Researcher: The starting design is a 64-residue minibinder against a Streptomyces ketopantoate reductase C-terminal domain-containing protein.

Target: MPEGPLADRFAALLSGSGLQVHRVPDFTTAVWRKLFTNLAANPLTALLQQRMGVFADPGMARLSRDLLREAVAVAGAEGADLGAEDIARTLELYAAAPPDGGSSMLYDRLAGRPLEHEFITGAVVRAGERHGIATPLNGMLLTLLRAVDRDLRAGRA

Starting binder: MEDKEYMYTMMNYLIDKFLKKYLSEEEIKEYKREALKALYKGDVEKAFKVIEKHVEEAKKRMKQ

Structure prediction before any mutation:
């Protein structure tokens, strides 16, 4: 129920802030679009312990597209207005990123901090489960990230 | 999107779109730490109150 009382509460809270997104459907799209930009880069750089330059590889770009296609399907089922143009824009952002730059999840892994995978990759997987939409690639990433995070937590003990 | 996932994404969205114009880097780190602590416990209402506190502070500074 992501559009329910929370979306209304945020619309009220953000009144007078100057933000242009005021209505519940617009917030749903904005929220999914924000999540969308993180969906491939964060997990893949964190799992590989590599920088954004990896996305110059066509196989990585294709994997990223396929991950994002799963997210488009589940976001659409939740009322978000995302599509192929959002995928293309995200892939362009990855390709344009400084190749030696990392992602926030990569930096968390390198510092031994908790990963935020449950709120990013997990959101897609659980939305897929709720709507009966398969997300096998995101599901695989979530499983791998949970294993990495478990190891990080054990190392911090 | 479950409430905690929505809250998490909104937490980050607001950094990008509003809070960093008015809050210091240290204040943003504290905002994220506090909100994430609540979200890891599943306390969506506490997470909302952390976000509310910082958005209201930023709105106050915007008017100054």
């Amino acid at each position: 129920m992501p559009e329910g009382p929370l979306a209304d509460r945020f619309a009220a809270l953000l009144s007078g802030s100057g933000l242009q997104v005021h209505r519940v459907p617009d917030f749903t799209t904005a929220v999914w679009r924000k999540l969308f930009t993180n969906l491939a880069a964060n997990p893949l750089t964190a799992l590989l312990q590599q920088r954004m330059g990896v996305f110059a590889d066509p196989g990585m770009a294709r994997l990223s597209r396929d991950l994002l296609r799963e997210a488009v399907a589940v976001a659409g089922a939740e009322g978000a207005d995302l599509g192929a143009e959002d995928i293309a824009r995200t892939l362009e952002l990855y390709a344009a990123a400084p190749p030696d730059g990392g992602s926030s999840m990569l930096y968390d892994r390198l510092a031994g901090r908790p990963l935020e995978h449950e709120f990013i990759t997990g959101a897609v997987v659980r939305a897929g489960e709720r709507h009966g939409i398969a997300t096998p690639l995101n599901g695989m990433l979530l499983t791998l990230l949970r294993a990495v995070d478990r190891d990080l937590r054990a190392g911090r003990a | 999107m479950e409430d905690k996932e929505y809250m998490y994404t909104m937490m980050n969205y607001l950094i990008d779109k509003f809070l960093k114009k008015y809050l210091s880097e240290e204040e943003i780190k504290e905002y994220k730490r506090e909100a994430l602590k609540a979200l890891y416990k599943g306390d969506v209402e506490k997470a909302f109150k952390v976000i509310e506190k910082h958005v209201e502070e930023a709105k106050k500074r915007m008017k100054q």

How does it sit?

Modeller: Every structure and binding effect here is predicted, and none is measured. The binder's first helix lies across target Leu6, Phe10, Val31 and Lys34. Its second meets target Glu116 and Phe119, and its third covers target Arg9, Phe10 and Leu13.

Researcher: In the binder's third helix, Val44 grazes target Leu6, Phe48 rests on target Arg9 and Phe10, and Glu52 on target Leu13. Is Val44→Ala + Phe48→Ile + Glu52→Asp beneficial, detrimental or neutral?

Modeller: Strongly detrimental, as predicted. Ile48 meets target Leu6 and Arg9, but both it and binder Leu14 lose target Phe10. Three smaller side chains probably cover this hydrophobic patch poorly.

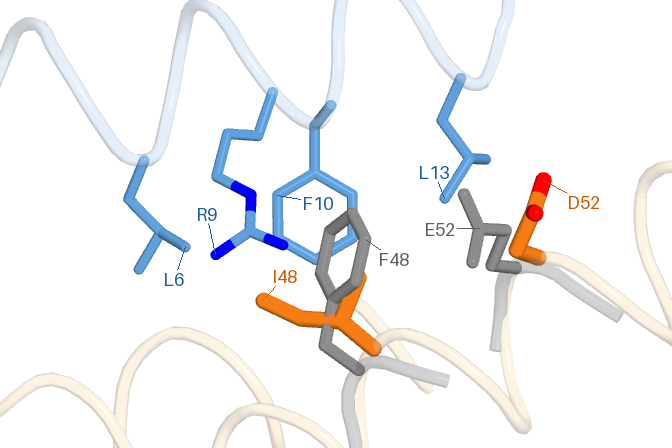
Phe48→Ile and Glu52→Asp, old side chains gray and new ones orange, with target Leu6, Arg9, Phe10 and Leu13 in blue. Each close-up shows one of several predicted models, with close polar atoms joined by dashes; the discussion ignores those that don't recur across predictions.

Researcher: Is binding worse or better with Phe48→Met alone, replacing the ring on target Arg9 and Phe10?

Modeller: Worse, in the prediction. Methionine keeps both partners, so the contacts offer no clear explanation. Its flexibility may be a cost.

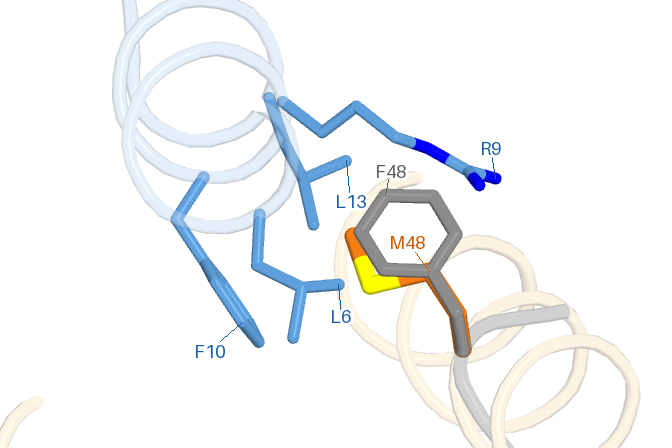
Phe48→Met with target Leu6, Arg9, Phe10 and Leu13.

Researcher: Binder Tyr13 touches target Ala30 and Lys34, while Lys59 hydrogen-bonds to the target backbone at Leu13 and Ser15. Would Tyr13→Phe + Lys59→Tyr strengthen binding?

Modeller: No, it is expected to weaken. Phe13 keeps its neighbours. Tyr59 trades the bond to target Ser15 for one to Gly16, and binder Glu56 and Met62 lose contact, suggesting the ring unsettles that helix end.

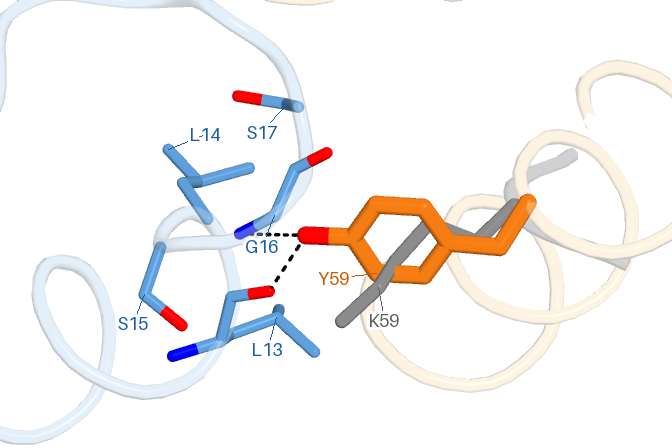
Lys59→Tyr with target Leu13 through Ser17.

Researcher: Binder Phe18 lies against target Ser17, and Leu36 against target Glu116. Does Phe18→Asp + Leu36→Ala weaken binding?

Modeller: Yes, predicted binding weakens. Asp18 bonds to the target backbone at Gln20 and Val21, but Ala36 hardly reaches target Glu116, and contacts with target Ser15 and Ser17 disappear. The losses apparently outweigh the gains.

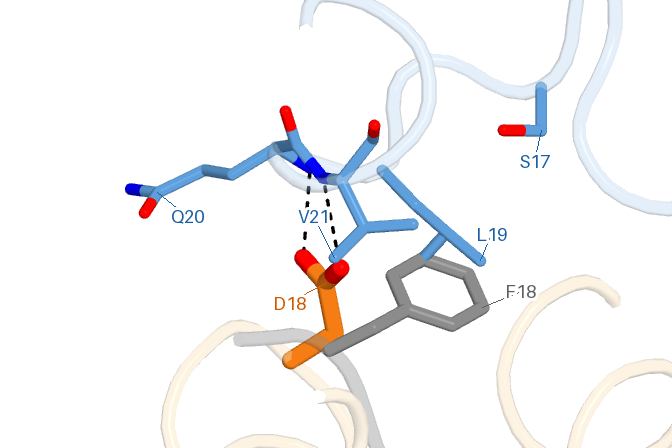
Phe18→Asp with target Ser17, Leu19, Gln20 and Val21.

Researcher: In the binder's first helix, Tyr6 sits among target Leu6, Ala7, Phe10 and Val31, and Tyr13 beside target Ala30 and Lys34. How would you label Tyr6→Phe + Tyr13→Ile?

Modeller: Beneficial, by prediction. Phe6 adds target Pro2 and Phe27, and Ile13 adds target Val31. Shedding hydroxyls plausibly suits this greasy surface, though neither replacement can take sole credit. This mutant replaces the starting design as the reference we build on and compare against.

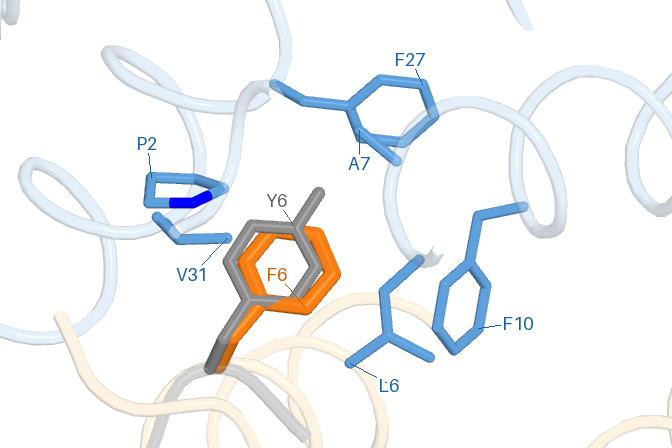
Tyr6→Phe with target Pro2, Leu6, Ala7, Phe10, Phe27 and Val31.

Researcher: Binder Glu2, in the opening loop, forms salt bridges with target Arg126 and Arg130, and Val44 touches target Leu6. Is Glu2→Ile + Val44→Phe worse or better?

Modeller: Worse, as modelled. Ile2 cannot pair with the arginines, and Phe44 finds no lasting contact. Either loss could be responsible.

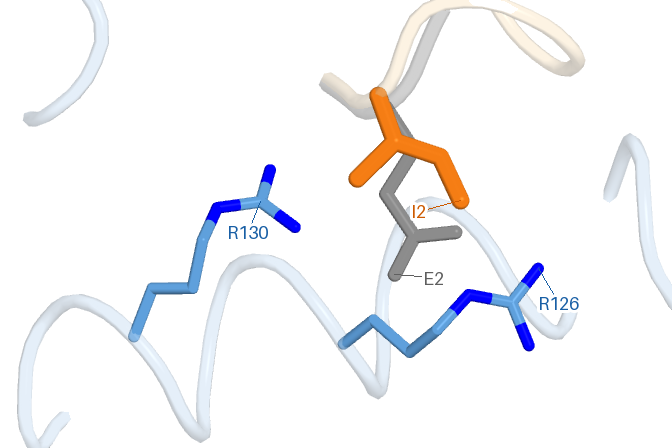
Glu2→Ile with target Arg126 and Arg130.

Researcher: Binder Glu45 pairs with target Arg9, and Phe48 now touches target Arg9, Phe10 and Leu13. With Glu45→Arg + Phe48→Leu, would binding get stronger?

Modeller: No, predicted binding stays about the same, so the reference stands. Arg45 loses the salt bridge, but binder Glu52 takes it over, perhaps compensating. Leu48 still covers target Arg9 and Phe10, so a ring seems dispensable.

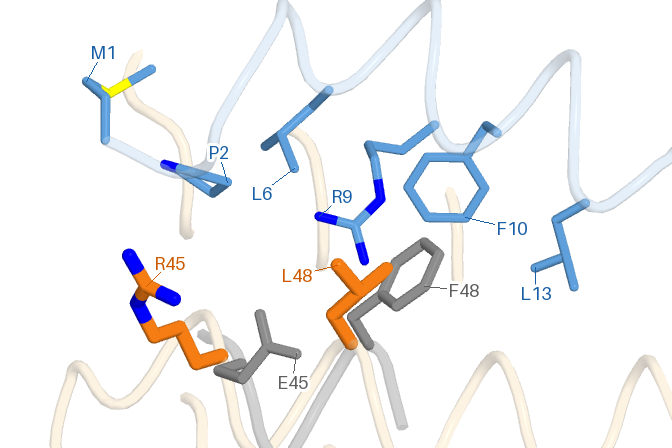
Phe48→Leu and Glu45→Arg with target Leu6, Arg9, Phe10 and Leu13.

Researcher: Binder Phe48 and Glu52 both touch target Leu13, and Lys59 bonds to its backbone. Does Phe48→Val + Glu52→Val + Lys59→His weaken binding?

Modeller: Yes, it is predicted to. Val52 stays on target Leu13, but Val48 leaves target Phe10 and Leu13, and His59 makes neither backbone bond. Both are probably too short.

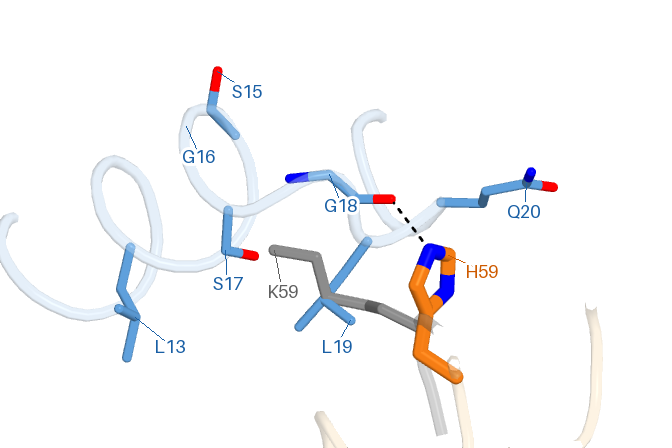
Lys59→His with target Leu13 and Ser15 through Gln20.

Researcher: In the binder's second helix, Tyr40 bonds to the backbone of target Leu115 and leans on target Phe119. Is Tyr40→Arg beneficial, detrimental or neutral?

Modeller: Beneficial in the prediction, and it joins the reference. Arg40 keeps both contacts, and binder Leu36 now reaches target Phe119 too. Arginine may donate to backbone carbonyls while its flexible stem lets the helix settle closer.

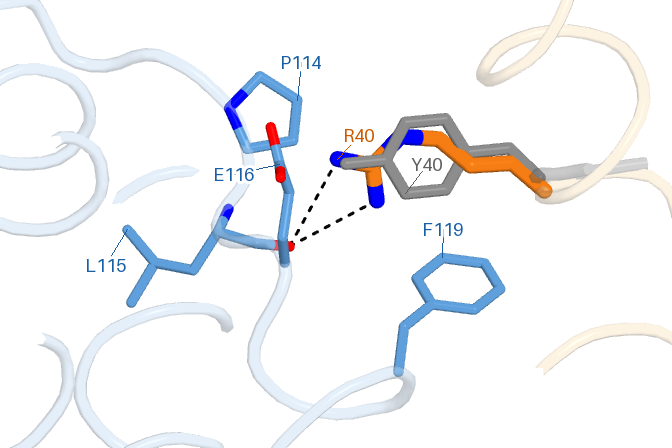
Tyr40→Arg with target Pro114, Leu115, Glu116 and Phe119.

Researcher: Binder Phe18 and Met62 both touch Ser17 in a target loop. Is binding worse or better with Phe18→Leu + Met62→Arg?

Modeller: Predicted binding is far worse. Leu18 shifts to target Leu19, and Arg62 adds a backbone bond to target Ser17. Binder Met10 loses target Val31, and binder Glu56 loses target Leu13, but these changes hardly explain so large a drop.

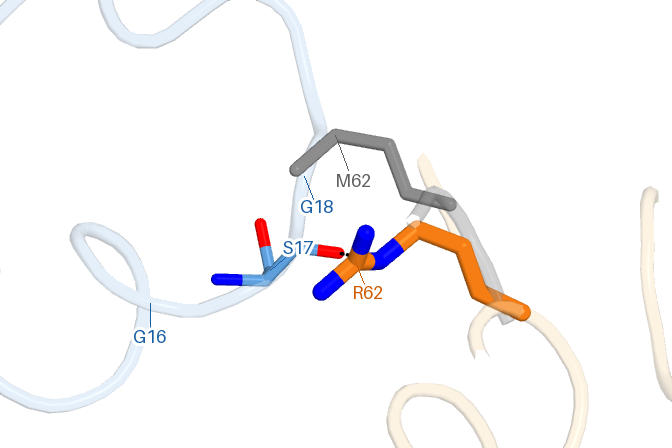
Met62→Arg with target Gly16, Ser17 and Gly18.

Researcher: In the binder's first helix, Thr9 touches target Val31 and Lys34, Ile15 has no regular partner, and Phe18 meets target Ser17. Would Thr9→Asn + Ile15→Arg + Phe18→Leu strengthen binding?

Modeller: Yes, it is expected to, and all three enter the reference. Asn9 touches target Val31 and Leu35, while binder Asn12 picks up target Lys34. Leu18 only skims the target loop, and Arg15 brings a like charge near target Lys34. Better local packing may outweigh that repulsion, but the contributions cannot be separated.

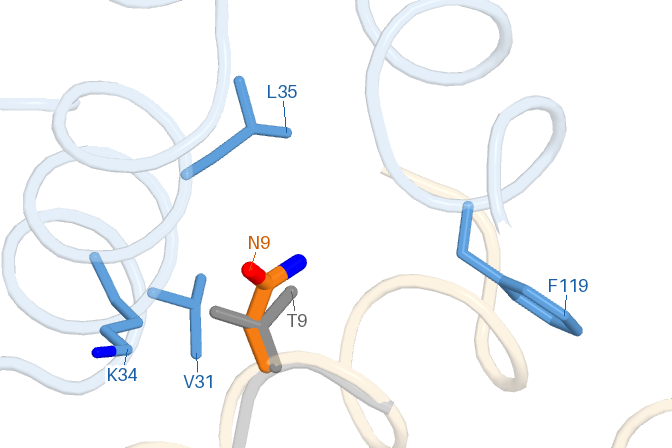
Thr9→Asn with target Val31, Lys34, Leu35 and Phe119.

Researcher: Binder Glu45 pairs with target Arg9, and Lys59 bonds to target Leu13 and Ser15. Does Glu45→Leu + Lys59→Gln weaken binding?

Modeller: No, computed binding looks unaffected, and neither is kept. The salt bridge goes, while Gln59 retains the backbone bond to target Leu13 and contact with Ser17. That seems to suffice.

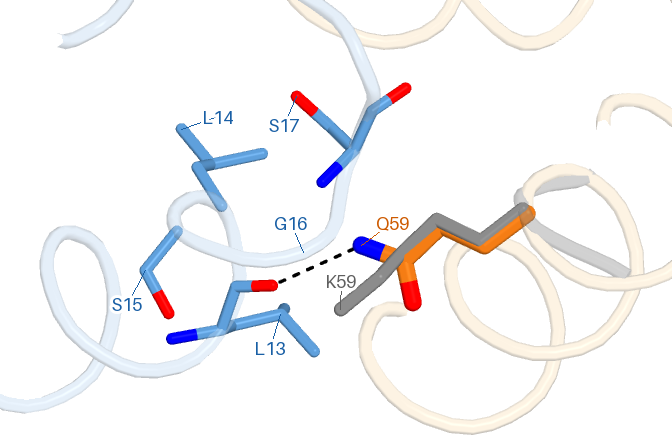
Lys59→Gln with target Leu13 through Ser17.

Researcher: Binder Tyr8 hydrogen-bonds to target Glu116 and nestles against target Phe119 and Ile120. Phe48 covers target Arg9, Phe10 and Leu13. Which label fits Tyr8→Gln + Phe48→Tyr?

Modeller: Detrimental, by a large predicted margin. Gln8 keeps the hydrogen bond but loses packing against target Glu116 and Ile120. Tyr48 retains its partners and adds a backbone bond to target Arg9, so the missing ring at position 8 is the likelier cause.

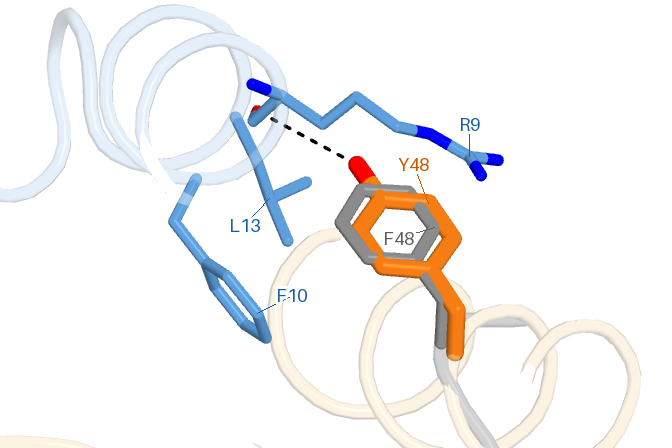
Phe48→Tyr with target Arg9, Phe10 and Leu13.

Researcher: Binder Asn12 touches target Lys34, binder Asp16 forms a salt bridge with it, and Leu39 rests on target Phe119. Is Asn12→His + Asp16→Glu + Leu39→Asp worse or better?

Modeller: Much worse, as computed. Glu16 preserves the bridge, but His12 and Asp39 make only glancing contact. A carboxylate is probably a poor substitute for leucine beside an aromatic ring, though this mutant does not isolate it.

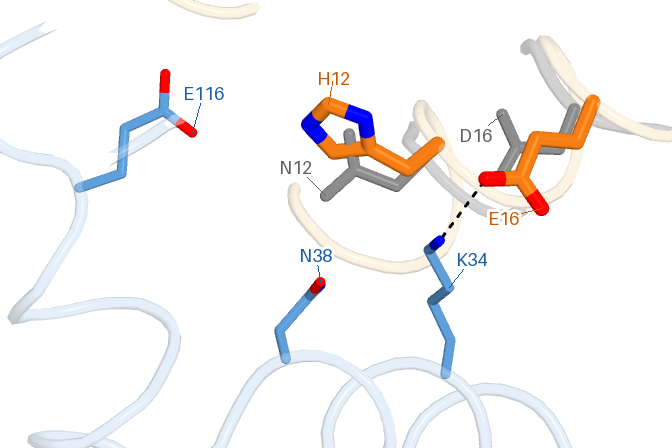
Asn12→His and Asp16→Glu with target Lys34, Asn38 and Glu116.

Researcher: Binder Glu2 pairs with target Arg126 and Arg130, and Glu5 with target Arg126. Binder Arg40 now bonds to the target backbone at Pro114 and Leu115. Would Glu2→Asp + Glu5→Lys + Arg40→His make binding stronger?

Modeller: No, it is predicted to weaken sharply. All those bridges and bonds disappear, though Lys5 and His40 touch target Phe119. Asp2 and His40 probably lack reach, and Lys5 carries the same charge as the arginines.

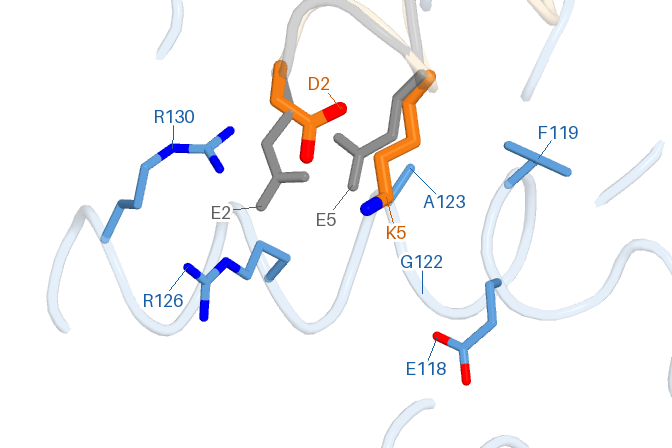
Glu5→Lys and Glu2→Asp with target Phe119, Ala123, Arg126 and Arg130.

Researcher: Binder Asn9 sits on target Val31 and Leu35, and Phe48 on target Arg9, Phe10 and Leu13. Does Asn9→Gln + Phe48→Tyr weaken binding?

Modeller: No, modelled binding is about unchanged, and the reference stays. Both keep those contacts, and Gln9 adds a backbone bond to target Phe119, while binder Asn12 leaves target Lys34. Tolerance of Tyr48 here further implicates Tyr8→Gln in the earlier drop.

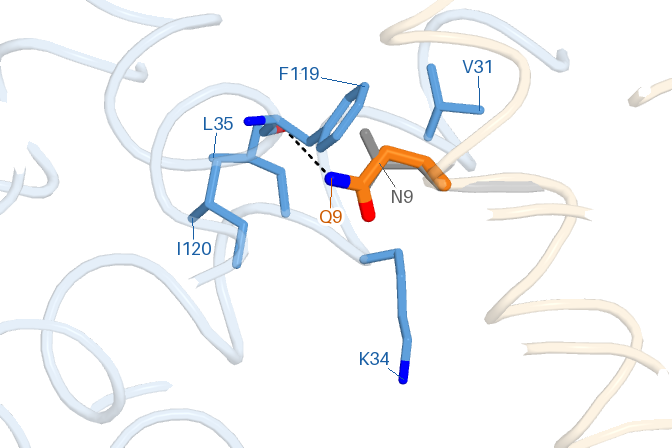
Asn9→Gln with target Val31, Lys34, Leu35, Phe119 and Ile120.

Researcher: Binder Lys4 touches target Phe119, Glu5 pairs with target Arg126, and Leu36 spans target Glu116 and Phe119. Is Lys4→His + Glu5→Gln + Leu36→Arg beneficial, detrimental or neutral?

Modeller: Heavily detrimental, in the prediction. His4 keeps its contact, but Gln5 reduces the salt bridge to a hydrogen bond. Arg36 pairs with target Glu116 in place of binder Lys32, and binder Arg40 loses target Leu115 and Phe119. The new bridge seems to come at the expense of an existing network.

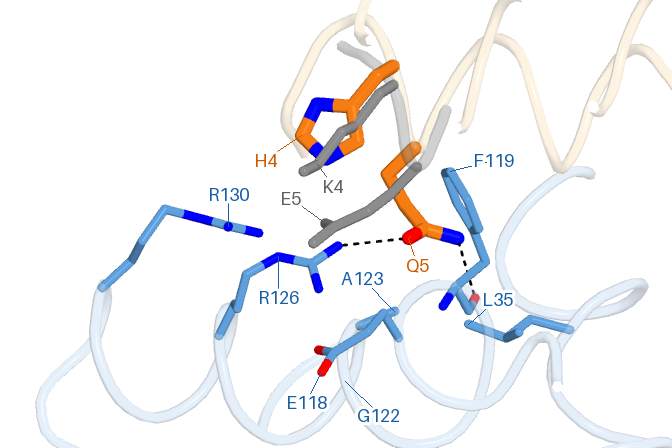
Glu5→Gln and Lys4→His with target Phe119, Ala123 and Arg126.

Researcher: Binder Glu52 lies against target Leu13. Is binding worse or better with Glu52→Arg?

Modeller: Neither; predicted binding is about the same, and the replacement is not kept. Arg52 still touches target Leu13 despite approaching the like charge of target Arg9. The side chain's stem may matter more than its charge.

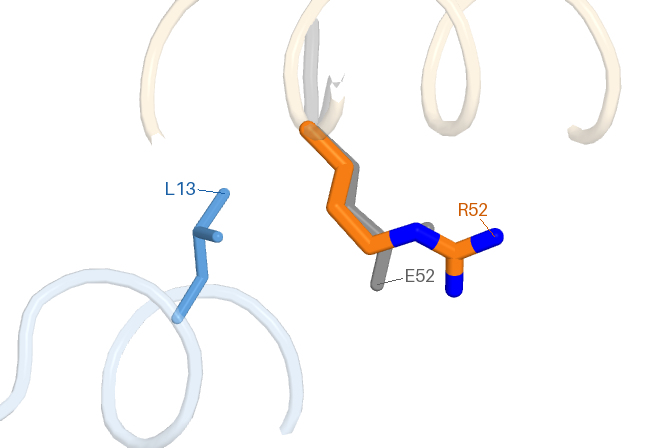
Glu52→Arg with target Leu13.

Researcher: Which design is best overall?

Modeller: The one carrying Tyr6→Phe + Thr9→Asn + Tyr13→Ile + Ile15→Arg + Phe18→Leu + Tyr40→Arg. It is predicted to bind far better than the start, with a confidently modelled interface.

Final binder: MEDKEFMYNMMNILRDKLLKKYLSEEEIKEYKREALKALRKGDVEKAFKVIEKHVEEAKKRMKQ

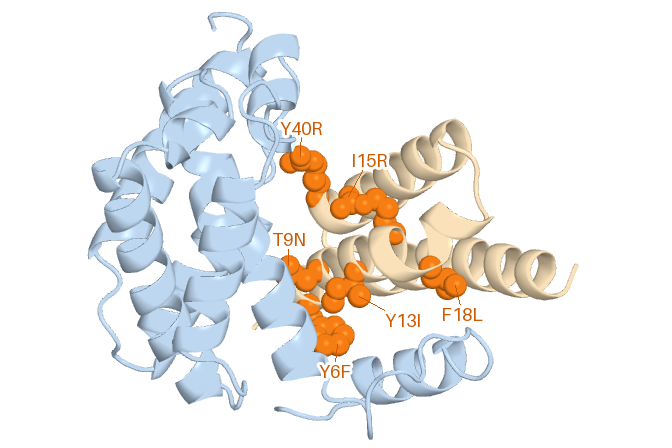
The final complex, target pale blue and binder pale orange, with side chains that differ from the start as orange spheres.

Researcher: What does this target want from a binder?

Modeller: The predictions favor hydrophobic cover from target Phe10 across to Val31, supplied by binder Phe6, Met10 and Ile13. Binder position 48 suits phenylalanine, with leucine or tyrosine tolerated in combinations. Around target Glu116 and Phe119, they favor a binder ring at 8, leucines at 36 and 39, and arginine at 40 to reach the backbone. Binder glutamates at 2 and 5 complement target Arg126 and Arg130, and a long, flexible hydrogen-bond donor at 59 suits the backbone at target Leu13. Charge at binder 45 and 52 seems to matter little.

They disfavor methionine at binder 48. Less certainly, since these replacements come in groups, they also disfavor valine or isoleucine there, rings at 59, charges at 36 or 39, and giving up Tyr8 or the glutamates at 2 and 5.